# A nanobody against a putative pterin-4-alpha-carbinolamine dehydratase

The surface covered by this nanobody comprised two helices and an N-terminal loop of a putative pterin-4-alpha-carbinolamine dehydratase from Rhodospirillales. All structures and binding effects described here were computed, not observed in experiments.

Target sequence: MSDRLVGAHRQTALKELHGWSEVLERDAIRKTYHFADFPAAWGFMNQVALLAEKTGHHPEWFNDLGRVEVILYTRSADAVTPADIEFAHRLDQMAPLHDR

Starting nanobody: QVQLQESGGGLVQAGGSLRLSCAASGSNIRLYSTDWDRQAPGKQRELVATIELNGRTKYADSVKGRFTISRDNAKNTVYLQMNSLKPEDTAVYYCNALIREGRGHYNLYWGQGTQVTVSS

The predicted pose of the binder on its target:
């Protein structure tokens, strides 16, 4: 069985996330985080980088000053899997800690 | 360790009823969504019914009005009540679920299946 999230499992998982949306014409999800300044954004990105290395799950991302854009999918599945949902929740838990 | 176990299958005459159960075992788990699928010999697996975390349900057209999916969160168990059964409902029924473990670990799980046979 594939780990790919489809149908009701996908819809249920996405409804439980805040601010994440599907990427057009890709099986991936994205969110843009806005921080007060670059040091806040950088702090968030450094914590995410440590999580990525610990879990072996790495986002695609872009940073411009206080803005951080994150795209998640599971490279081995070329799709969104439960691992992406888990990672997204952890990022949402981390972001408020850096925007204080 | 999380496992899904189906039960309640068996042989029943057309027009009869059965209730299938899909029990999730494990500590500190939450059922996010659960599907019942079925597969008849020589046919592709098809979605029969689904229940989402918020309680929303969906049914295949072939079972609407006859089958009802429900969930008991205290028991981490999802049920499929099958009424007015027809021979064409004969299949192996599988449950599969998106389950959160602990505070943030998510996985898909599949049960082993339970046979439903509806005789004429």

Numbering runs sequentially along each chain, without an antibody scheme. Every mutation was in the binder, and each step was built on and compared with the current lead, initially the starting nanobody.

## CDR3 and the surface around target H9 and P82

With L108F, predicted binding came out far weaker than for the current lead. Leucine at this CDR3 position had rested against target D3, L5, H9 and P82, whereas the variant could not be placed reliably. A rigid aromatic ring may have been too bulky here.

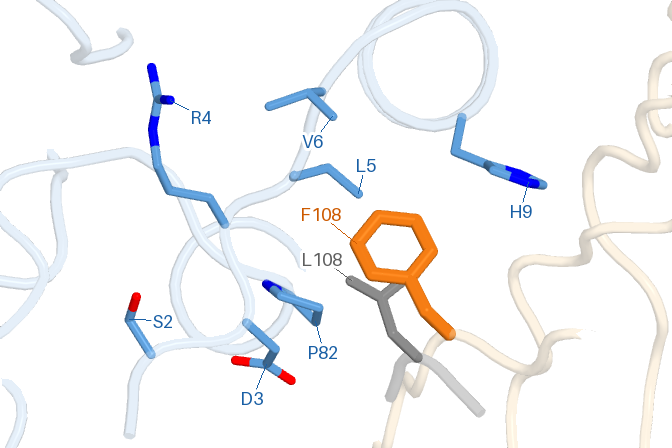
L108F near target D3, L5, H9 and P82, with the old side chain gray, the new one orange and target residues blue. In every panel, a dashed line is a polar contact in that particular model; the text counts only contacts that most of the models share.

The modelled effect of Y106V on binding was strongly negative. The CDR3 tyrosine had lain along target P82, I85, E86 and H89, hydrogen bonding to H89. Valine has neither that reach nor a polar group, which may explain why no dependable complex emerged.

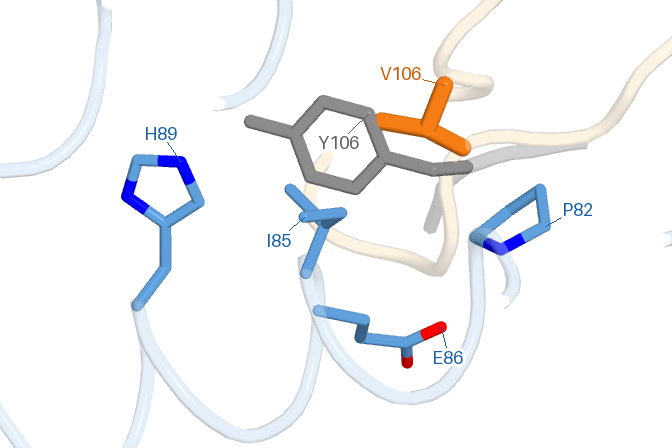
Y106V laid onto the earlier pose, beside target P82, I85, E86 and H89.

With N96V/G104L engineered into CDR3, the target was predicted to find the binder a looser partner. N96 had hydrogen bonded to target H9, which a valine side chain cannot do, while G104 had only grazed target E86. The variant's position was uncertain, and neither mutation could be blamed individually.

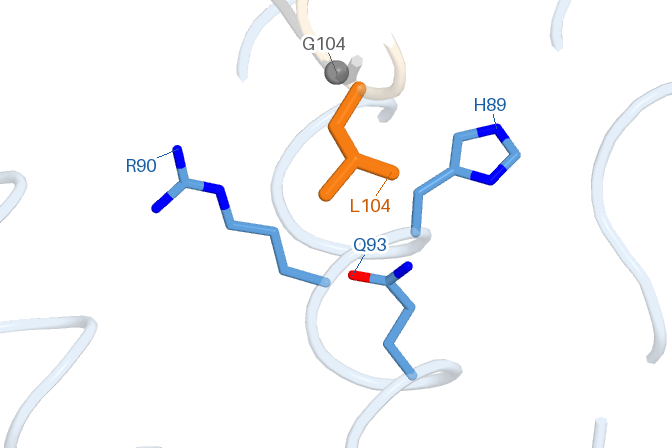
G104L near target H89, R90 and Q93.

Should the binder carry Y106G/L108F, its affinity was expected to fall sharply. The pair removed the tyrosine's contact with the target helix and repeated the phenylalanine already unfavorable alone. No credible arrangement was found, so making room at 106 evidently did not rescue it.

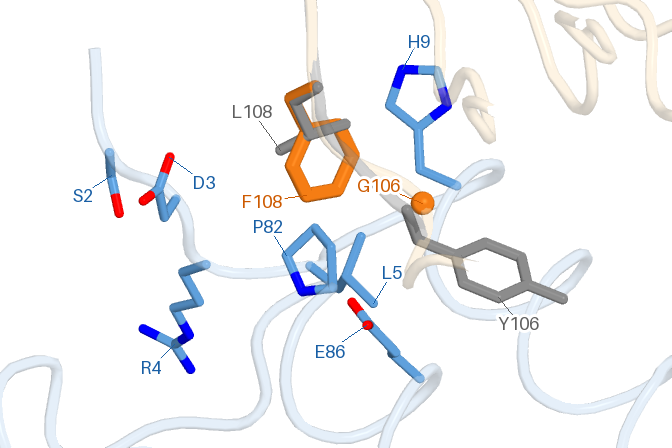
Y106G/L108F laid onto the earlier pose, near target L5, H9, P82 and E86.

L98F appeared to impair predicted binding severely. L98, in CDR3, had sat against target L5, H9 and P82, and the model no longer settled on a binding mode. This position seemed sensitive to shape, since hydrophobicity alone was not enough.

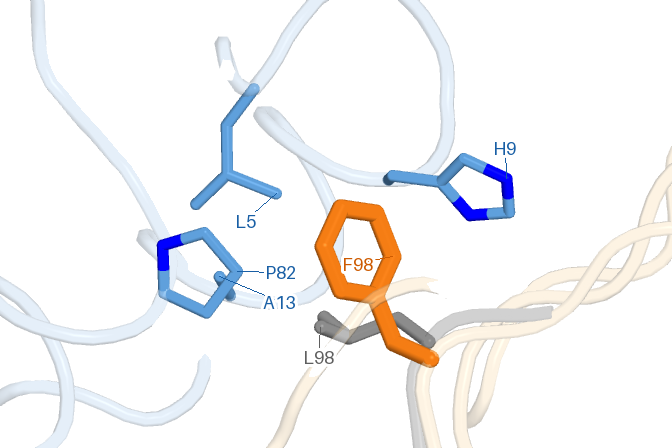
L98F laid onto the earlier pose, among target L5, H9, A13 and P82.

With L98I/Y106F, computed binding came out much weaker, conservative though both mutations were. Isoleucine moved the branch point of the side chain facing target H9, and phenylalanine lacked the hydroxyl available to target H89. Either could have caused the loss of a well-defined complex.

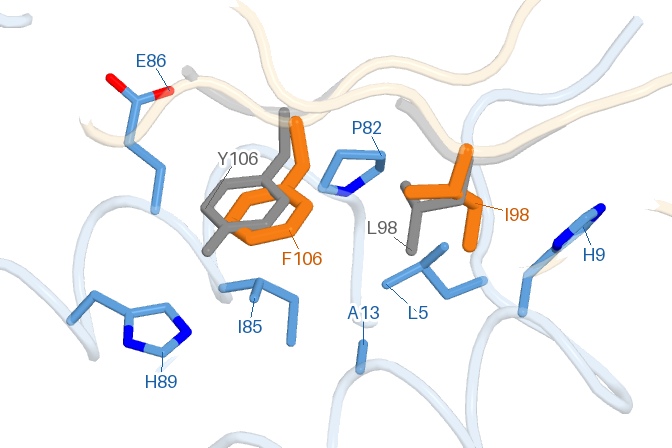
L98I/Y106F laid onto the earlier pose, near target L5, H9, P82 and H89.

The predicted effect of S33T/L98G was strongly negative. S33, in CDR1, had hydrogen bonded to target H9 and touched T12. Threonine added a methyl there while glycine removed the leucine side chain from the same histidine. With the variant's placement unresolved, crowding and lost packing could not be told apart.

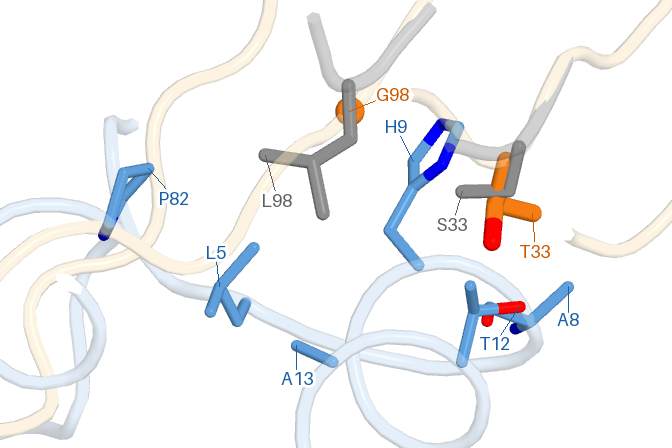
S33T/L98G laid onto the earlier pose, around target A8, H9, T12 and P82.

Given Y106N/L108G, the target was expected to find the binder a far looser partner, and no trustworthy complex was obtained. Both original side chains had covered target P82. Replacing them with a short amide and a glycine probably removed too much nonpolar surface.

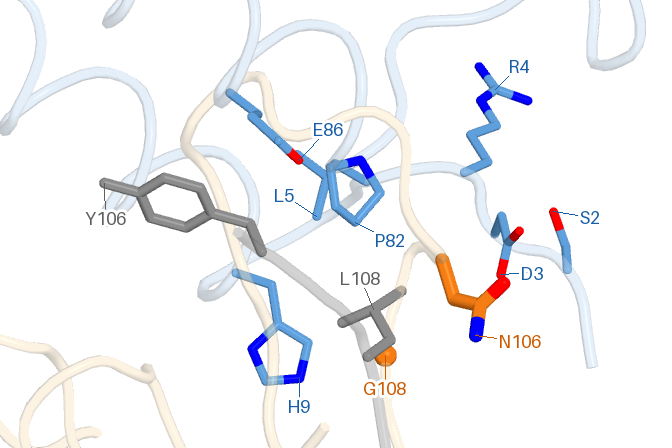
Y106N/L108G laid onto the earlier pose, near target L5, H9, P82 and E86.

## The helix bearing target T12 and E16

Should the binder carry L53T/A97T, its modelled affinity would drop steeply. L53, in CDR2, had leaned on target E16, and A97, in CDR3, had just brushed target H9. The variant lacked a reliable binding mode, a larger loss than these modest contacts could explain.

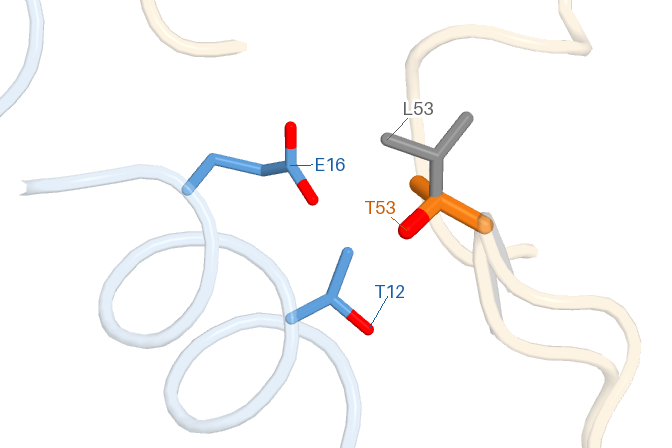
L53T laid onto the earlier pose, beside target T12 and E16.

Y32L appeared to improve predicted binding greatly, and it became the current lead. The CDR1 tyrosine had contacted target T12 and E16, while leucine kept only E16. Elsewhere, binder R100 formed a salt bridge with E16, Y106 hydrogen bonded to it, and D35 met target H9. Binder L53 lost its packing against E16, and H105 its hydrogen bond to target E86. The smaller side chain may have given CDR3 access to the E16 carboxylate.

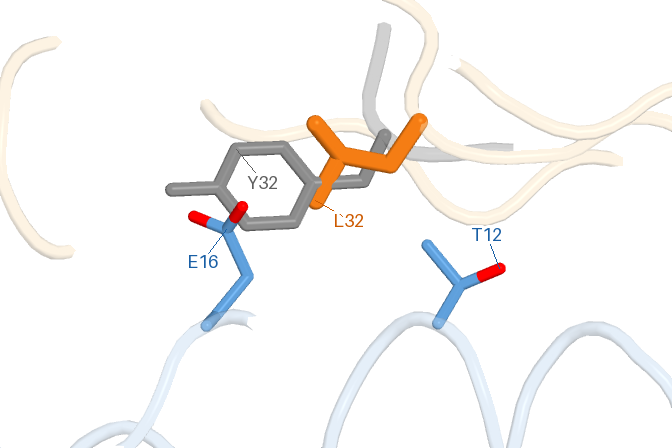
Y32L beside target T12 and E16.

## CDR3 between the target's loop and its E86 helix

With H105R/L108Y, predicted binding came out far weaker than for the current lead. H105 had been only marginally in contact with target E86, while L108 lay against target D3, L5 and H9. Arginine might have paired with E86, but no convincing complex formed. The result echoed the earlier aromatic at 108, although arginine could have contributed.

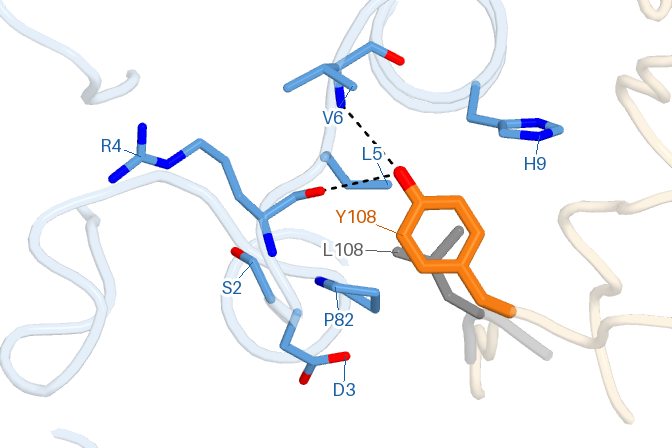
L108Y near target D3, L5, H9 and P82.

The computed effect of Y106E was heavily negative, leaving the binder's position undetermined. The tyrosine by then spanned both helices, hydrogen bonding to target E16 and H89. Glutamate would give up the ring and bring negative charge near target E16 and E86. As with valine, losing the tyrosine's reach may have been sufficient.

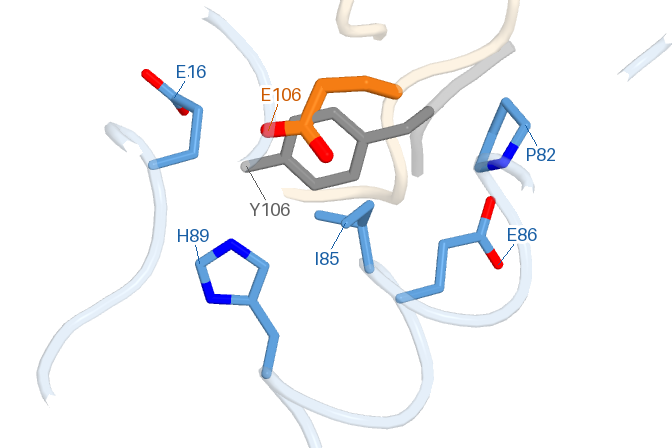
Y106E laid onto the earlier pose, among target E16, P82, I85, E86 and H89.

With G104I/L108I engineered in, the target was predicted to find the binder a tighter partner, and both mutations were carried forward. Where glycine had hardly reached target E86, I104 lay across E86, H89 and R90. I108 kept the leucine's contacts and added target P82. Binder H105 regained its hydrogen bond to E86, while Y106 lost its packing and backbone hydrogen bond there, and D35 left target H9. Added nonpolar coverage at 104 was a plausible cause, though neither mutation was tested alone.

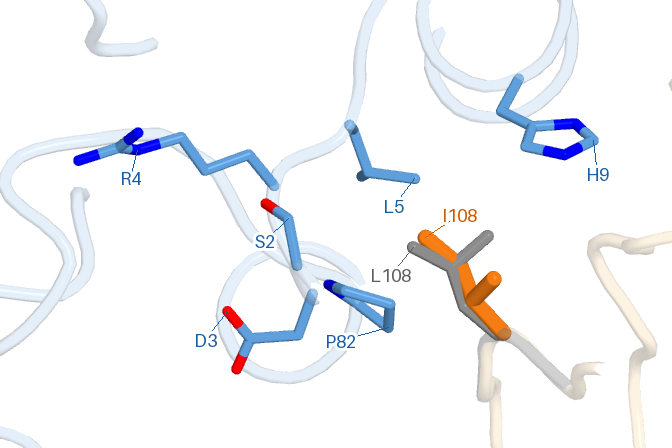
L108I near target D3, L5, H9 and P82.

## Around target H9 and T12

Should the binder carry T34V/N107E, its affinity was expected to rise, and this variant became the current lead. Position 34 in CDR1 only skimmed target H9, before and after, as did position 107 in CDR3 with target P82. Binder L32 gained contact with target T12, and I108 lost contact with H9. These contacts did not explain the gain.

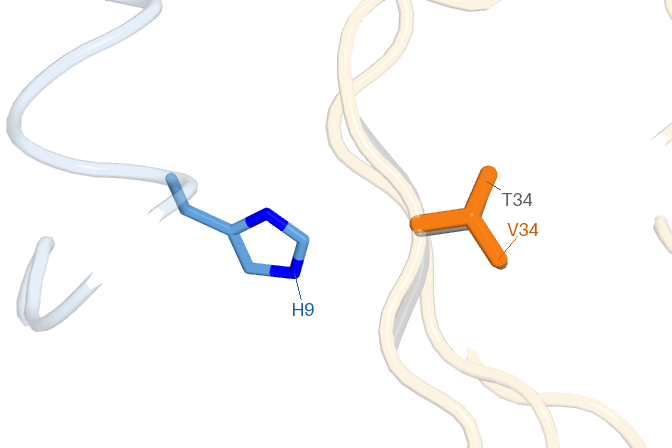
T34V beside target H9.

L53P/I108L appeared to leave predicted binding about unchanged, and the current lead was retained. Proline settled against target T12, which leucine had only grazed. L108 touched target D3 and H9 as well as the isoleucine's L5 and P82. Binder S33 also reached target A8, and N96 gained a backbone hydrogen bond with H9. The extra contacts brought no net benefit.

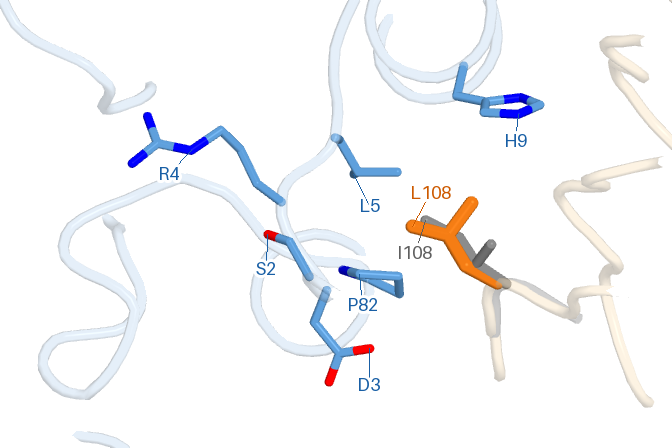
I108L near target D3, L5, H9 and P82.

With S33Y, modelled binding came out far weaker than for the current lead. Serine had hydrogen bonded to target H9 and nestled against T12, and the tyrosine variant found no well-supported placement. The site probably had little room beyond serine, consistent with the earlier pair containing S33T.

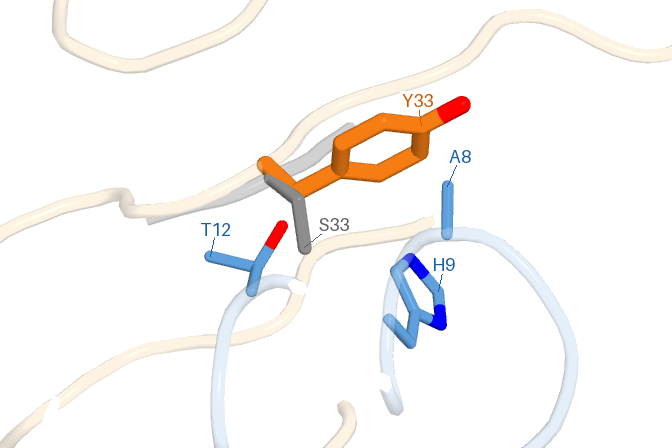
S33Y beside target A8, H9 and T12.

## What this target wants from a binder

The best design carried Y32L/T34V/G104I/N107E/L108I. Its interface was modelled with confidence, and its predicted binding was far stronger than the starting nanobody's.

Final nanobody: QVQLQESGGGLVQAGGSLRLSCAASGSNIRLLSVDWDRQAPGKQRELVATIELNGRTKYADSVKGRFTISRDNAKNTVYLQMNSLKPEDTAVYYCNALIREGRIHYEIYWGQGTQVTVSS

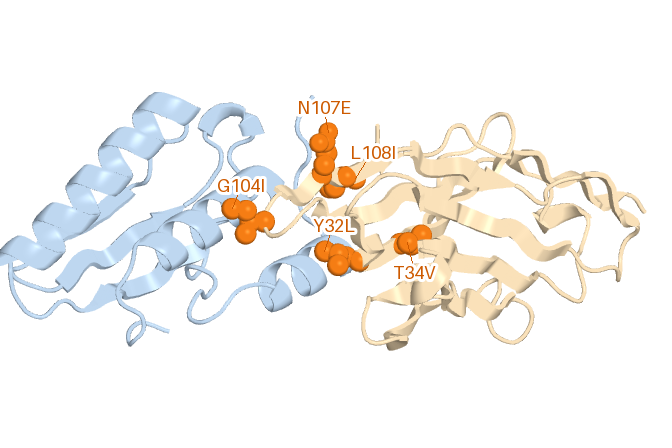
The whole final complex, with the target pale blue, the binder pale orange and side chains that differ from the start as orange spheres.

Around target H9, the predictions favored a small hydrogen-bonding serine at binder position 33 and leucine at 98, which ended against target H9, T12 and A13. Binder N96 also bonded to H9, though it was never changed alone. Over target L5 and P82, they favored leucine or isoleucine at 108.

At target E16, they favored leucine over tyrosine at binder position 32, accompanied by a salt bridge from R100. Binder Y106 linked E16 to H89 on the other helix, and every variant replacing it fared far worse. Isoleucine at 104, covering target E86, H89 and R90, was favored as part of a pair, as were V34 and E107. Binder E52 paired with target K15, with the like-charged binder R56 nearby, but neither was varied.

The predictions argued against aromatic rings at 33, 98 and 108, and against shortening Y106 or replacing it with an acid.